The target was the MIP18 family-like domain-containing protein.

Target sequence: MIEEEEVWEKLEKVEDPEFGTSMVEMGLIDSVKIKDETVQVRFHLTAPMCPPTFALDMGEQIKESVSDIEGVESVAVQVKNHNRAEELNQRLEEG

Starting antibody Fv, with heavy chain (HC) and light chain (LC) each numbered sequentially: VH: EVQLQQPGPVLVKPGASVRMSCKASGYTFTDYSMNWVKQSHGKSLEWIGIISPFYGYAKYNQKFKGKATLTVDTSSSTAYMELNSLTSEDSAVYYCTRTPPINEDYYTIVYWGQGTSVTVSS VL: DVVLTQTPLSLPVNIGDQASISCKSTKSVFTFNDVTYLDWYLQKPGQSPQLLIYLTSNRASGVPDRFSGSGSGTDFTLKISRVEAEDLGVYYCFQNMSSRTFGSGTKLEIK

Co-folded model of the target and the binder:
């Protein structure tokens, strides 16, 4: 059984490159939802016009960190409120 | 055309507080972070902090925690910085700055206000 | 914390001379995806600073090709191949992101 607390502990180690501070500390994680062996994480960046590569890098770090949790089969990550959100989320789904 | 309008020089007494504005125009205010920079004696530059107008998140250089407070008013496209407990060491020019994307992968400080000169004197 | 120290503090030159300004960091400058986040600014007298070089070696829009930047890790250099009167002012290196820090400044002035 996947524990939500363990997901949040992993997320605490992912830092926003602009601010150099934990995403969790800054309140950038919008939701964590667990369904069966899938963990869904939605997040935003500090501004809608942040560089797309920051969004992609943070999304990949979330996937990698949460995938290390025992019992996790897949991780779905979405960025919110970015000016290129649809494009970025499509790229994040492919990886 | 991007403009960051700051007020002219201010003279304040030691121990007082000052709140200075930075009115933005020529772009969507909430799209980009706003930085503040101190310049002492026309030489050294110090980054004070950054604020996200969209979310209101602010981060400070440790040196300025407790000294500076960054806020925004999105309805007027205006950023503010308040400095408290003023001393002569706070006499400086203070710039607001904006970090637009240079390309898809990088952004840095490009737009600067004209600066507000603060003089702390008895 | 990161400290950026520039040398020399003052650089007197004649028009047409080459100029070289060093920026040294106490720690490796912030790197993201193999790119080093070190910029250079010029502040001309009576003006706000203006971006000159970004990401170590890229000239900002409108910056003449007599300006070039180089370096990696902790050691960075700005070069001006032939100084012109409009190049006078104070040059700052800047680490962007993580620990945003300006260098100590180098004043370029005519002998």
């Amino acid at each position: 059984m996947i524990e939500e607390e363990e997901v949040w502990e992993k997320l605490e180690k992912v830092e926003d490159p602009e601010f150099g501070t934990s995403m969790v500390e800054m309140g950038l994680i919008d939701s964590v939802k667990i369904k069966d062996e899938t963990v869904q994480v939605r997040f935003h960046l500090t501004a809608p016009m942040c560089p797309p590569t920051f969004a992609l890098d943070m999304g990949e770090q979330i996937k990698e960190s949460v995938s290390d949790i025992e019992g996790v089969e897949s991780v779905a990550v979405q960025v919110k409120n970015h000016n290129r959100a649809e494009e970025l989320n499509q790229r994040l789904e492919e990886g | 055309e991007v403009q960051l309008q700051q007020p002219g020089p201010v003279l304040v007494k030691p121990g007082a507080s000052v709140r200075m504005s930075c009115k933005a125009s020529g772009y969507t205010f909430t799209d980009y972070s706003m930085n503040w920079v101190k310049q002492s004696h026309g030489k050294s530059l110090e980054w004070i902090g950054i604020i996200s107008p969209f979310y209101g998140y602010a981060k400070y250089n440790q040196k300025f925690k407790g000294k500076a407070t960054l806020t925004v008013d999105t309805s007027s496209s205006t950023a503010y910085m308040e400095l408290n407990s003023l001393t002569s060491e706070d006499s400086a020019v203070y710039y607001c700055t904006r970090t637009p994307p240079i390309n898809e992968d990088y952004y840095t400080i490009v737009y600067w206000g004209q600066g507000t000169s603060v003089t702390v004197s008895s | 914390d990161v400290v950026l120290t520039q040398t020399p503090l003052s650089l007197p030159v004649n028009i047409g001379d080459q100029a070289s300004i060093s920026c040294k960091s106490t720690k490796s400058v912030f790197t993201f995806n193999d790119v080093t986040y070190l910029d250079w600014y010029l502040q001309k007298p009576g003006q706000s600073p203006q971006l000159l070089i970004y990401l170590t070696s890229n000239r900002a829009s409108g910056v003449p090709d007599r300006f070039s930047g180089s370096g990696s890790g902790t050691d960075f250099t700005l070069k001006i191949s032939r100084v012109e009167a409009e190049d006078l002012g104070v040059y700052y290196c800047f680490q962007n992101m993580s620990s945003r820090t300006f260098g100590s400044g180098t004043k370029l002035e005519i002998k």

All structures and outcomes here were predicted by computation, and none was measured in an assay.

In the first round, the HC S52D/F54Y/Y107Q plus LC F32D variant was predicted to bind far worse than the starting design. It had no reliable pose, leaving only the old contacts to interpret. HC Ser52 had hydrogen-bonded to the backbone of target Thr46, HC Tyr107 had lain against target Glu18, Pro51 and Phe54, and LC Phe32 against target Phe54 and Asp57. Trading rings for polar groups and placing an acid beside Asp57 were both plausible costs. The start remained the baseline.

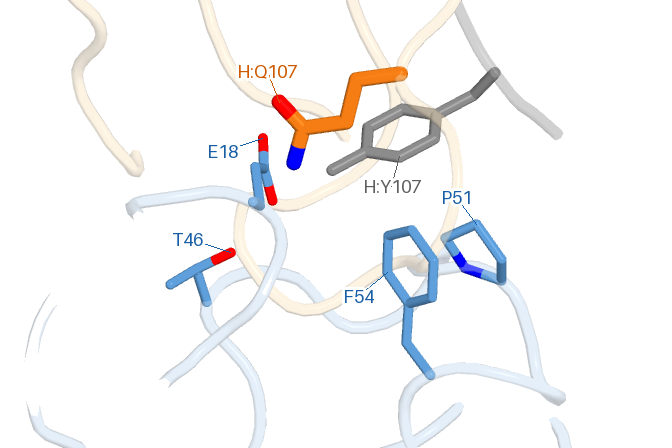
HC Y107Q, overlaid on the earlier pose near target Glu18, Thr46, Pro51 and Phe54, with the old side chain gray, the new one orange and the target blue. Dashes in these pictures mark polar contacts in a single prediction; only those that persist from model to model count as bonds in the text.

Engineered into the baseline, HC Y57W/D105H roughly preserved predicted binding. In CDR-H2, HC Tyr57 had hydrogen-bonded to target His44 and the Gly27 backbone, whereas the tryptophan leaned on target Phe19 and Met26. HC His105 gained a hydrogen bond to target Thr53, while HC Ser33 lost its bond to target Glu18. Gains and losses apparently balanced, and neither mutation was kept.

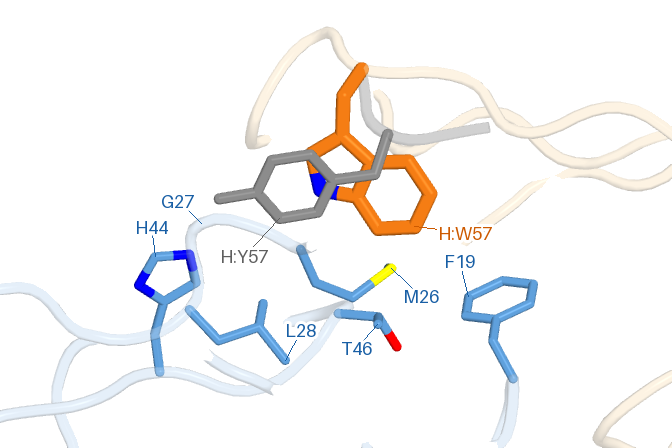
HC Y57W with target Phe19, Met26, Gly27, Leu28, His44 and Thr46.

The HC S33N/F54A variant's predicted affinity increased greatly, and it became the baseline. In CDR-H1, HC Ser33 had bonded only to target Glu18; the longer asparagine amide bridged Glu18 and Thr46. HC Ala54 gave up the phenylalanine's packing on target Pro48 and Asn81, and HC Tyr107 shifted toward target Met49. The bridge was an attractive explanation, but removing the ring may also have let the loops settle.

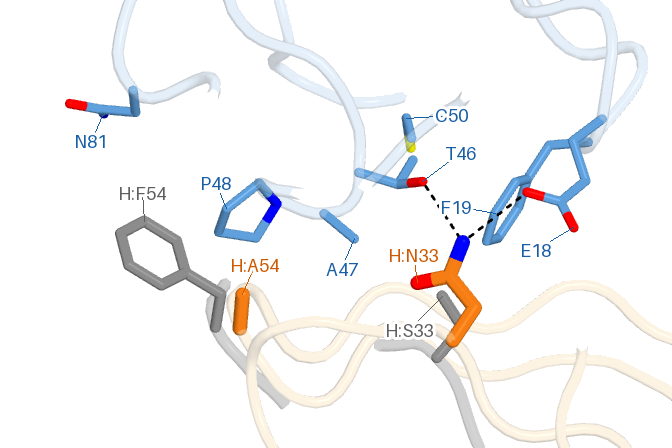
HC S33N/F54A with target Glu18, Phe19, Thr46, Ala47, Pro48, Cys50 and Asn81.

HC Y55H/Y57D plus LC Y37S/S98D was computed to be highly unfavorable for binding and was dropped. No dependable pose emerged. In the baseline, HC Tyr55 lay against target His44 and Thr46, HC Tyr57 covered target Phe19 and Met26, and the LC Ser98 backbone bonded to that of target Glu18. The new aspartates would have put charge beside a hydrophobic patch and near a glutamate, though no single mutation could be blamed.

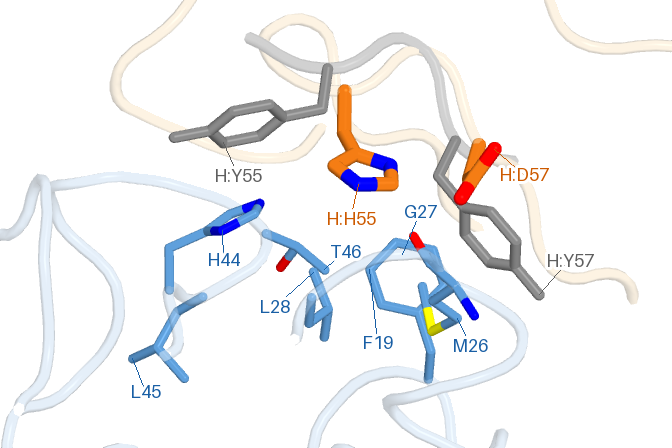
HC Y55H/Y57D with target Phe19, Met26, Gly27, Leu28, His44, Leu45 and Thr46.

The LC F32Y variant showed essentially unchanged binding in the model. This CDR-L1 ring faced the target helix carrying Thr53, Phe54 and Asp57. The tyrosine still rested there and added a hydrogen bond to Asp57, but such a bond may only repay the cost of displacing water. The baseline stayed as it was.

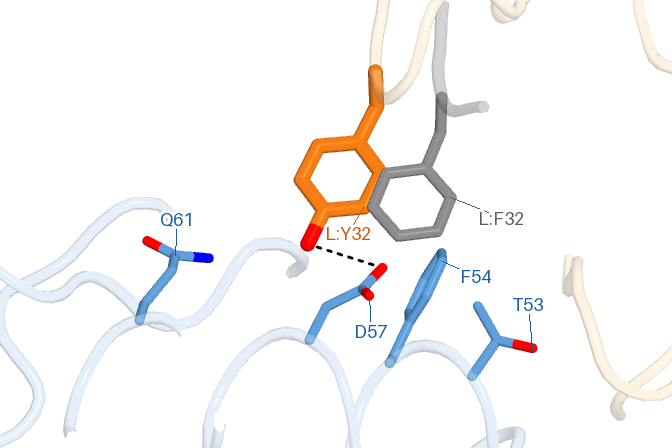
LC F32Y with target Thr53, Phe54, Asp57 and Gln61.

HC Y57Q came with a predicted loss of affinity and was not kept. The glutamine found a hydrogen bond to the backbone of target Met26 but gave up the ring's packing on Phe19 and Met26, and HC Tyr55 lost its bond to target Asn81. Given the earlier tolerance of tryptophan, this site seemed to want a broad aromatic surface.

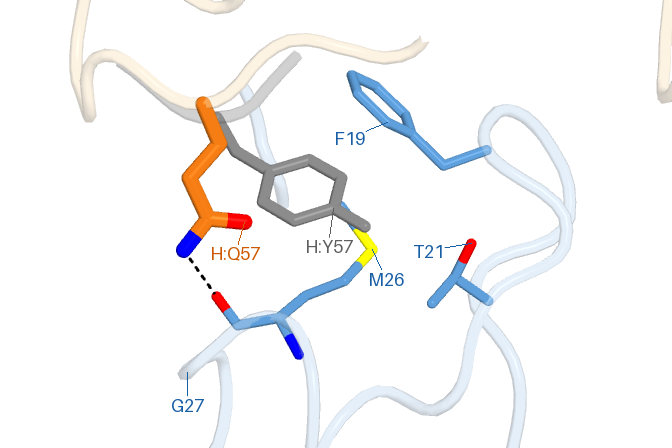
HC Y57Q with target Phe19, Thr21, Met26 and Gly27.

The HC D31I/Y107D variant was expected to bind far worse and was discarded. HC Ile31 kept the main-chain hydrogen bond to target Met49 and added contact with Pro48. In CDR-H3, however, HC Asp107 made no lasting contact where the tyrosine had covered target Met49, Cys50 and Pro51, and the salt bridge from HC Glu104 to target Arg84 disappeared. A short, charged residue facing that nonpolar stretch was the likelier culprit.

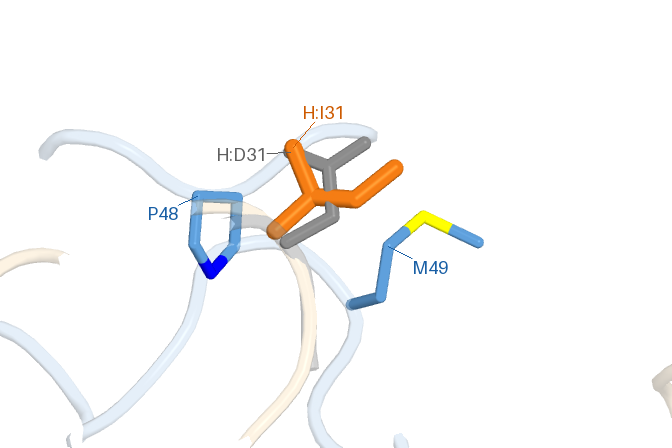
HC D31I with target Pro48 and Met49.

Introduced into the baseline, LC R100H loosened predicted binding, so the arginine stayed. From CDR-L3 it had lain along target Glu18 and formed a salt bridge with it. The histidine, shorter and mostly neutral, reached only the Glu18 backbone. New packing by LC Phe30 and LC Phe32 apparently could not replace the charge pairing.

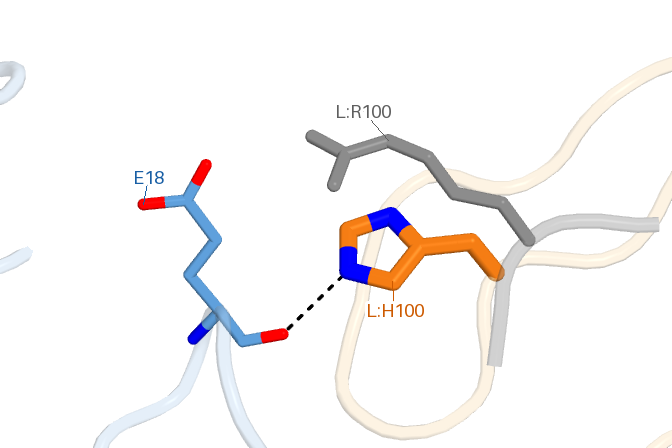
LC R100H with target Glu18.

The HC T99S variant's computed affinity decreased, and it too was set aside. HC Thr99 had only grazed target Glu18, while the serine hydrogen-bonded to it. Further along CDR-H3, though, HC Glu104 lost its salt bridge to target Arg84 and HC Tyr107 its bond to the target Met49 backbone. The branched threonine may have helped hold the loop in shape.

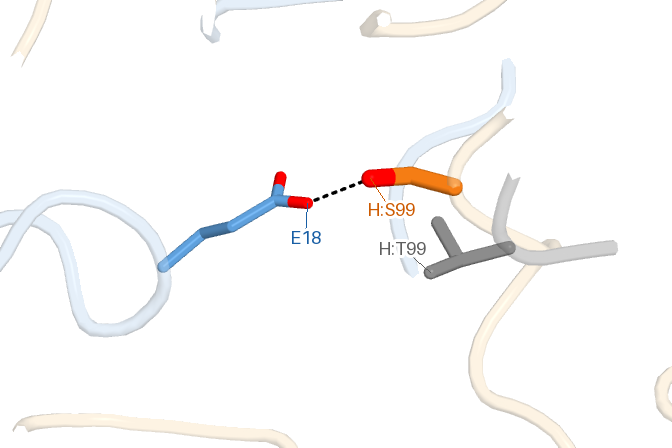
HC T99S with target Glu18.

HC I50L/Y107R was strongly unfavorable for predicted binding and was not adopted. HC Ile50 had touched both target Glu18 and Phe19, and the leucine kept only Phe19. HC Arg107, like the aspartate before it, found no stable partner, and the bridge to target Arg84 was lost again. Although neither was tested alone, charge of either sign looked ill suited to this position.

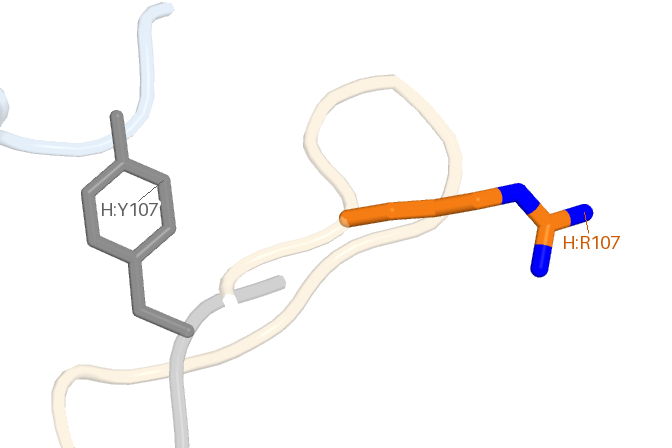
HC Y107R, with the old binder overlaid on the new pose and no target residue near enough to draw.

The HC E104D variant showed improved binding in the model and became the baseline. HC Glu104 had paired with target Arg84 but also sat close to target Glu87. The aspartate, one methylene shorter, kept the salt bridge, no longer had that acidic neighbor and rested against target Pro52. Relief of repulsion probably contributed, although HC Tyr107 also moved back toward target Glu18 and Phe54.

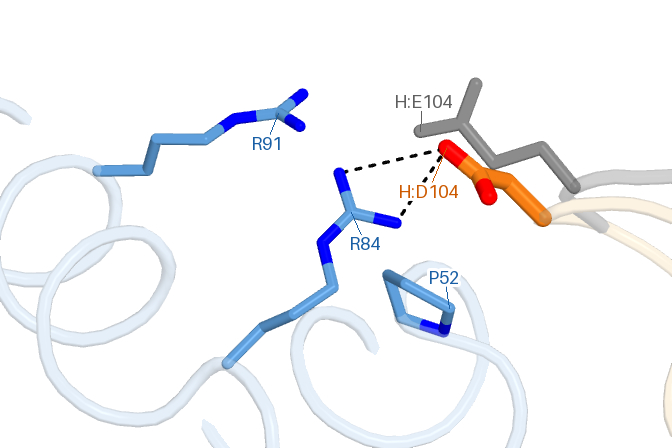
HC E104D with target Pro52, Arg84 and Arg91.

For HC T30Q/Y57D/K59R/Y106F, the prediction was a large loss of affinity, and the baseline stood. HC Tyr57 had been lying on target Met26 and Leu28 and bonding to His44 and the nearby backbone; the aspartate scarcely reached the surface. HC Arg59 stayed on target Phe19 but exchanged the lysine's backbone bond there for one to Thr21. HC positions 30 and 106 remained peripheral. Losing the ring at HC 57 was the most visible damage, though probably not the whole explanation.

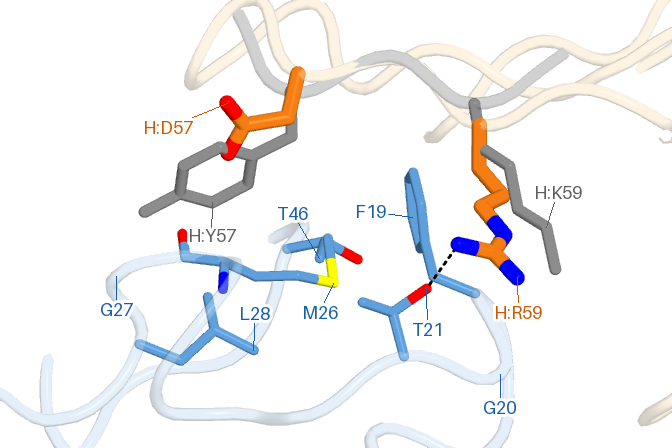
HC Y57D/K59R with target Phe19, Gly20, Thr21, Met26, Gly27, Leu28 and Thr46.

The HC T30S/D105L variant was predicted to bind worse and was left behind. Threonine and serine at HC 30 both just brushed target Pro48, and HC Leu105 packed on target Thr53 more fully than the aspartate had. The contacts did not explain the loss.

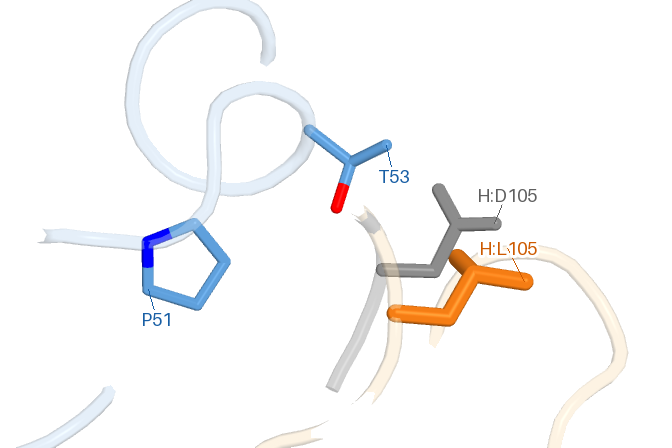
HC D105L with target Pro51 and Thr53.

Placed in the baseline on its own, HC Y106F weakened modelled binding and was not kept. Either ring made only glancing contact with target Pro51, so the interface offered no explanation. The hydroxyl may have mattered within the antibody itself.

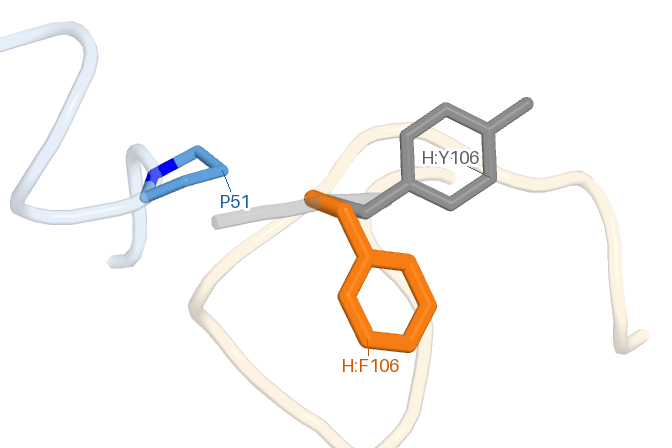
HC Y106F with target Pro51.

The LC R100L variant's predicted affinity fell steeply, and it was rejected. The leucine had no persistent target contact, so both the salt bridge and the packing against target Glu18 were gone, despite extra contacts from CDR-L1. Arginine, histidine and leucine thus ranked in the order of their ability to make polar interactions with that glutamate.

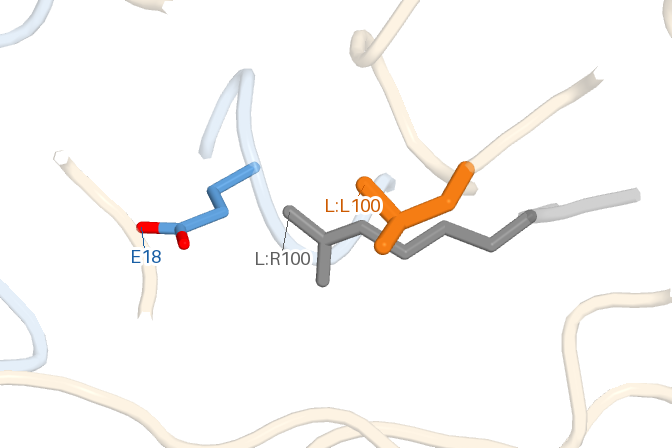
LC R100L with target Glu18.

HC Y32F/Y55I/Y107L plus LC F32Y was computed to be favorable for binding, and all four mutations entered the baseline. HC Leu107 lost the tyrosine's hydrogen bond to target Glu18 but still packed on Glu18, Pro51 and Phe54, suggesting that nonpolar bulk was what this site needed. HC Phe32 stayed on target Met49, while HC Ile55 kept target Thr46 and released His44 and Asn81. LC Tyr32 only skimmed target Asp57. Elsewhere, HC Asn33 gained packing on target Glu18 and HC Tyr57 a bond to target Glu25. The gain could not be assigned to any one mutation.

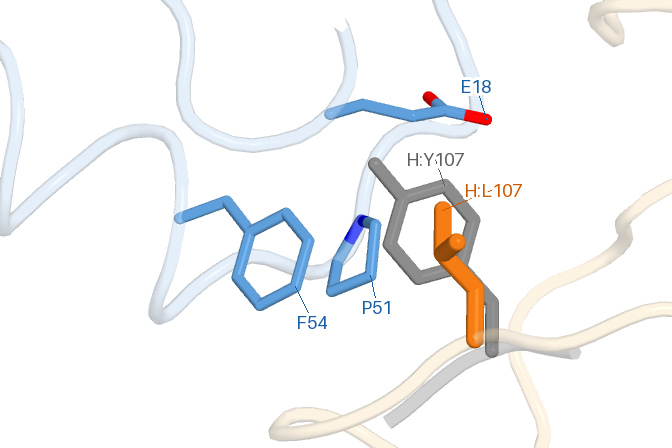
HC Y107L with target Glu18, Pro51 and Phe54.

The HC F32Y/I50F/A54Y plus LC R100Y variant showed sharply reduced binding in the model and was not carried forward. It could not be placed on the target with confidence. HC Ile50 had fitted against target Glu18 and Phe19, and LC Arg100 had bonded to the Glu18 backbone. Rings at both positions may have crowded that loop, and the set also restored bulk at HC 54.

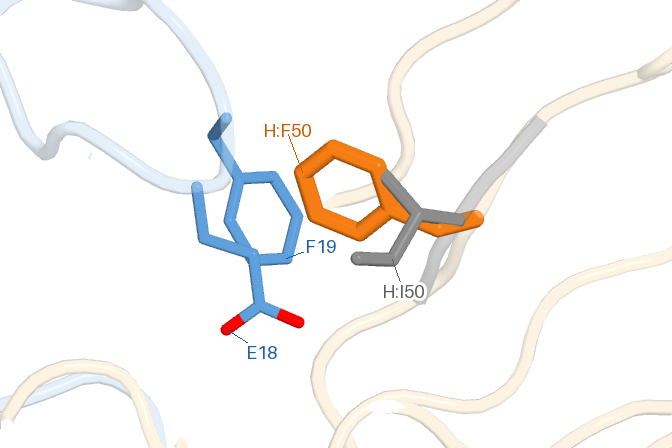
HC I50F, overlaid on the earlier pose, with target Glu18 and Phe19.

HC N33V/I50W/D105Q plus LC Y32H brought a large predicted drop in affinity, with no trustworthy pose, and the baseline was retained. Valine could not have made the hydrogen bonds from HC Asn33 to target Glu18 and Thr46, and a tryptophan at HC 50 may have been too large beside target Phe19. HC Asp105, which had bonded to target Thr53, was also replaced, so the causes remained entangled.

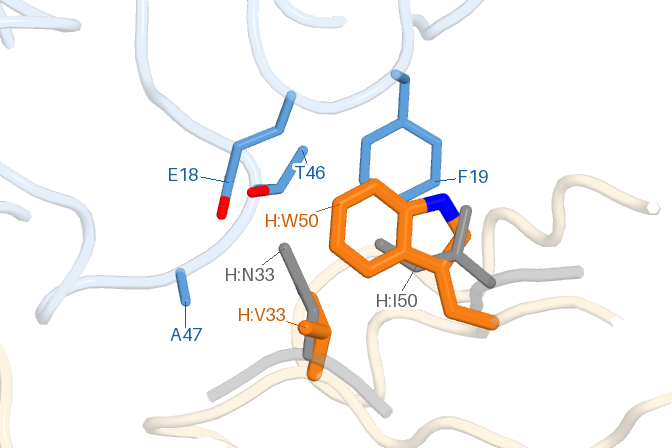
HC N33V/I50W with target Glu18, Phe19, Thr46 and Ala47.

The best design was therefore the one from round sixteen, carrying HC Y32F/S33N/F54A/Y55I/E104D/Y107L and LC F32Y. It had a confidently modelled interface and was predicted to bind far better than the start.

Final sequence: VH: EVQLQQPGPVLVKPGASVRMSCKASGYTFTDFNMNWVKQSHGKSLEWIGIISPAIGYAKYNQKFKGKATLTVDTSSSTAYMELNSLTSEDSAVYYCTRTPPINDDYLTIVYWGQGTSVTVSS VL: DVVLTQTPLSLPVNIGDQASISCKSTKSVFTYNDVTYLDWYLQKPGQSPQLLIYLTSNRASGVPDRFSGSGSGTDFTLKISRVEAEDLGVYYCFQNMSSRTFGSGTKLEIK

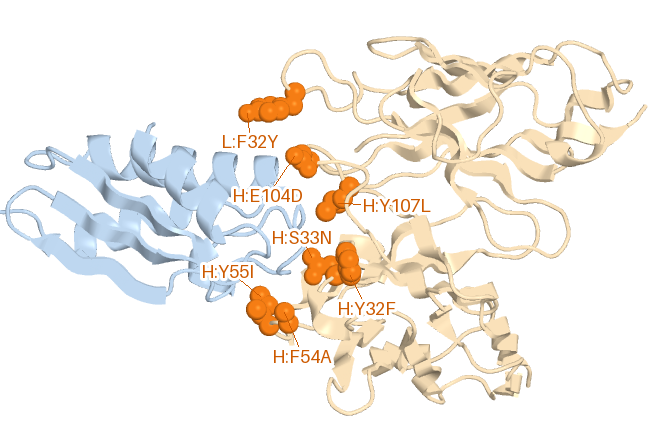
The whole final complex, with the target pale blue, the binder pale orange and side chains that differ from the start shown as orange spheres.

Overall, the predictions favored a binder that surrounded the target's Glu18–Phe19 loop with polar partners and compact packing. That meant asparagine at HC 33 to bridge target Glu18 and Thr46, arginine at LC 100, threonine at HC 99 and isoleucine at HC 50. They also favored an aromatic at HC 57 over target Phe19 and Met26, an uncharged hydrophobe at HC 107 against target Pro51 and Phe54, and a short acid at HC 104 that reached target Arg84 while avoiding Glu87. HC 31 and HC 32 held target Met49 through the main chain and a ring, and alanine sufficed at HC 54.

The predictions disfavored replacing the ring at HC 57 with glutamine or aspartate, removing the arginine at LC 100 and trimming the hydroxyl from HC Tyr106. Charge at HC 107 and large rings at HC 50 also looked best avoided, though these were seen only alongside other mutations. A new hydrogen bond was a poor guide to improvement, especially when it came at the expense of existing packing or a salt bridge.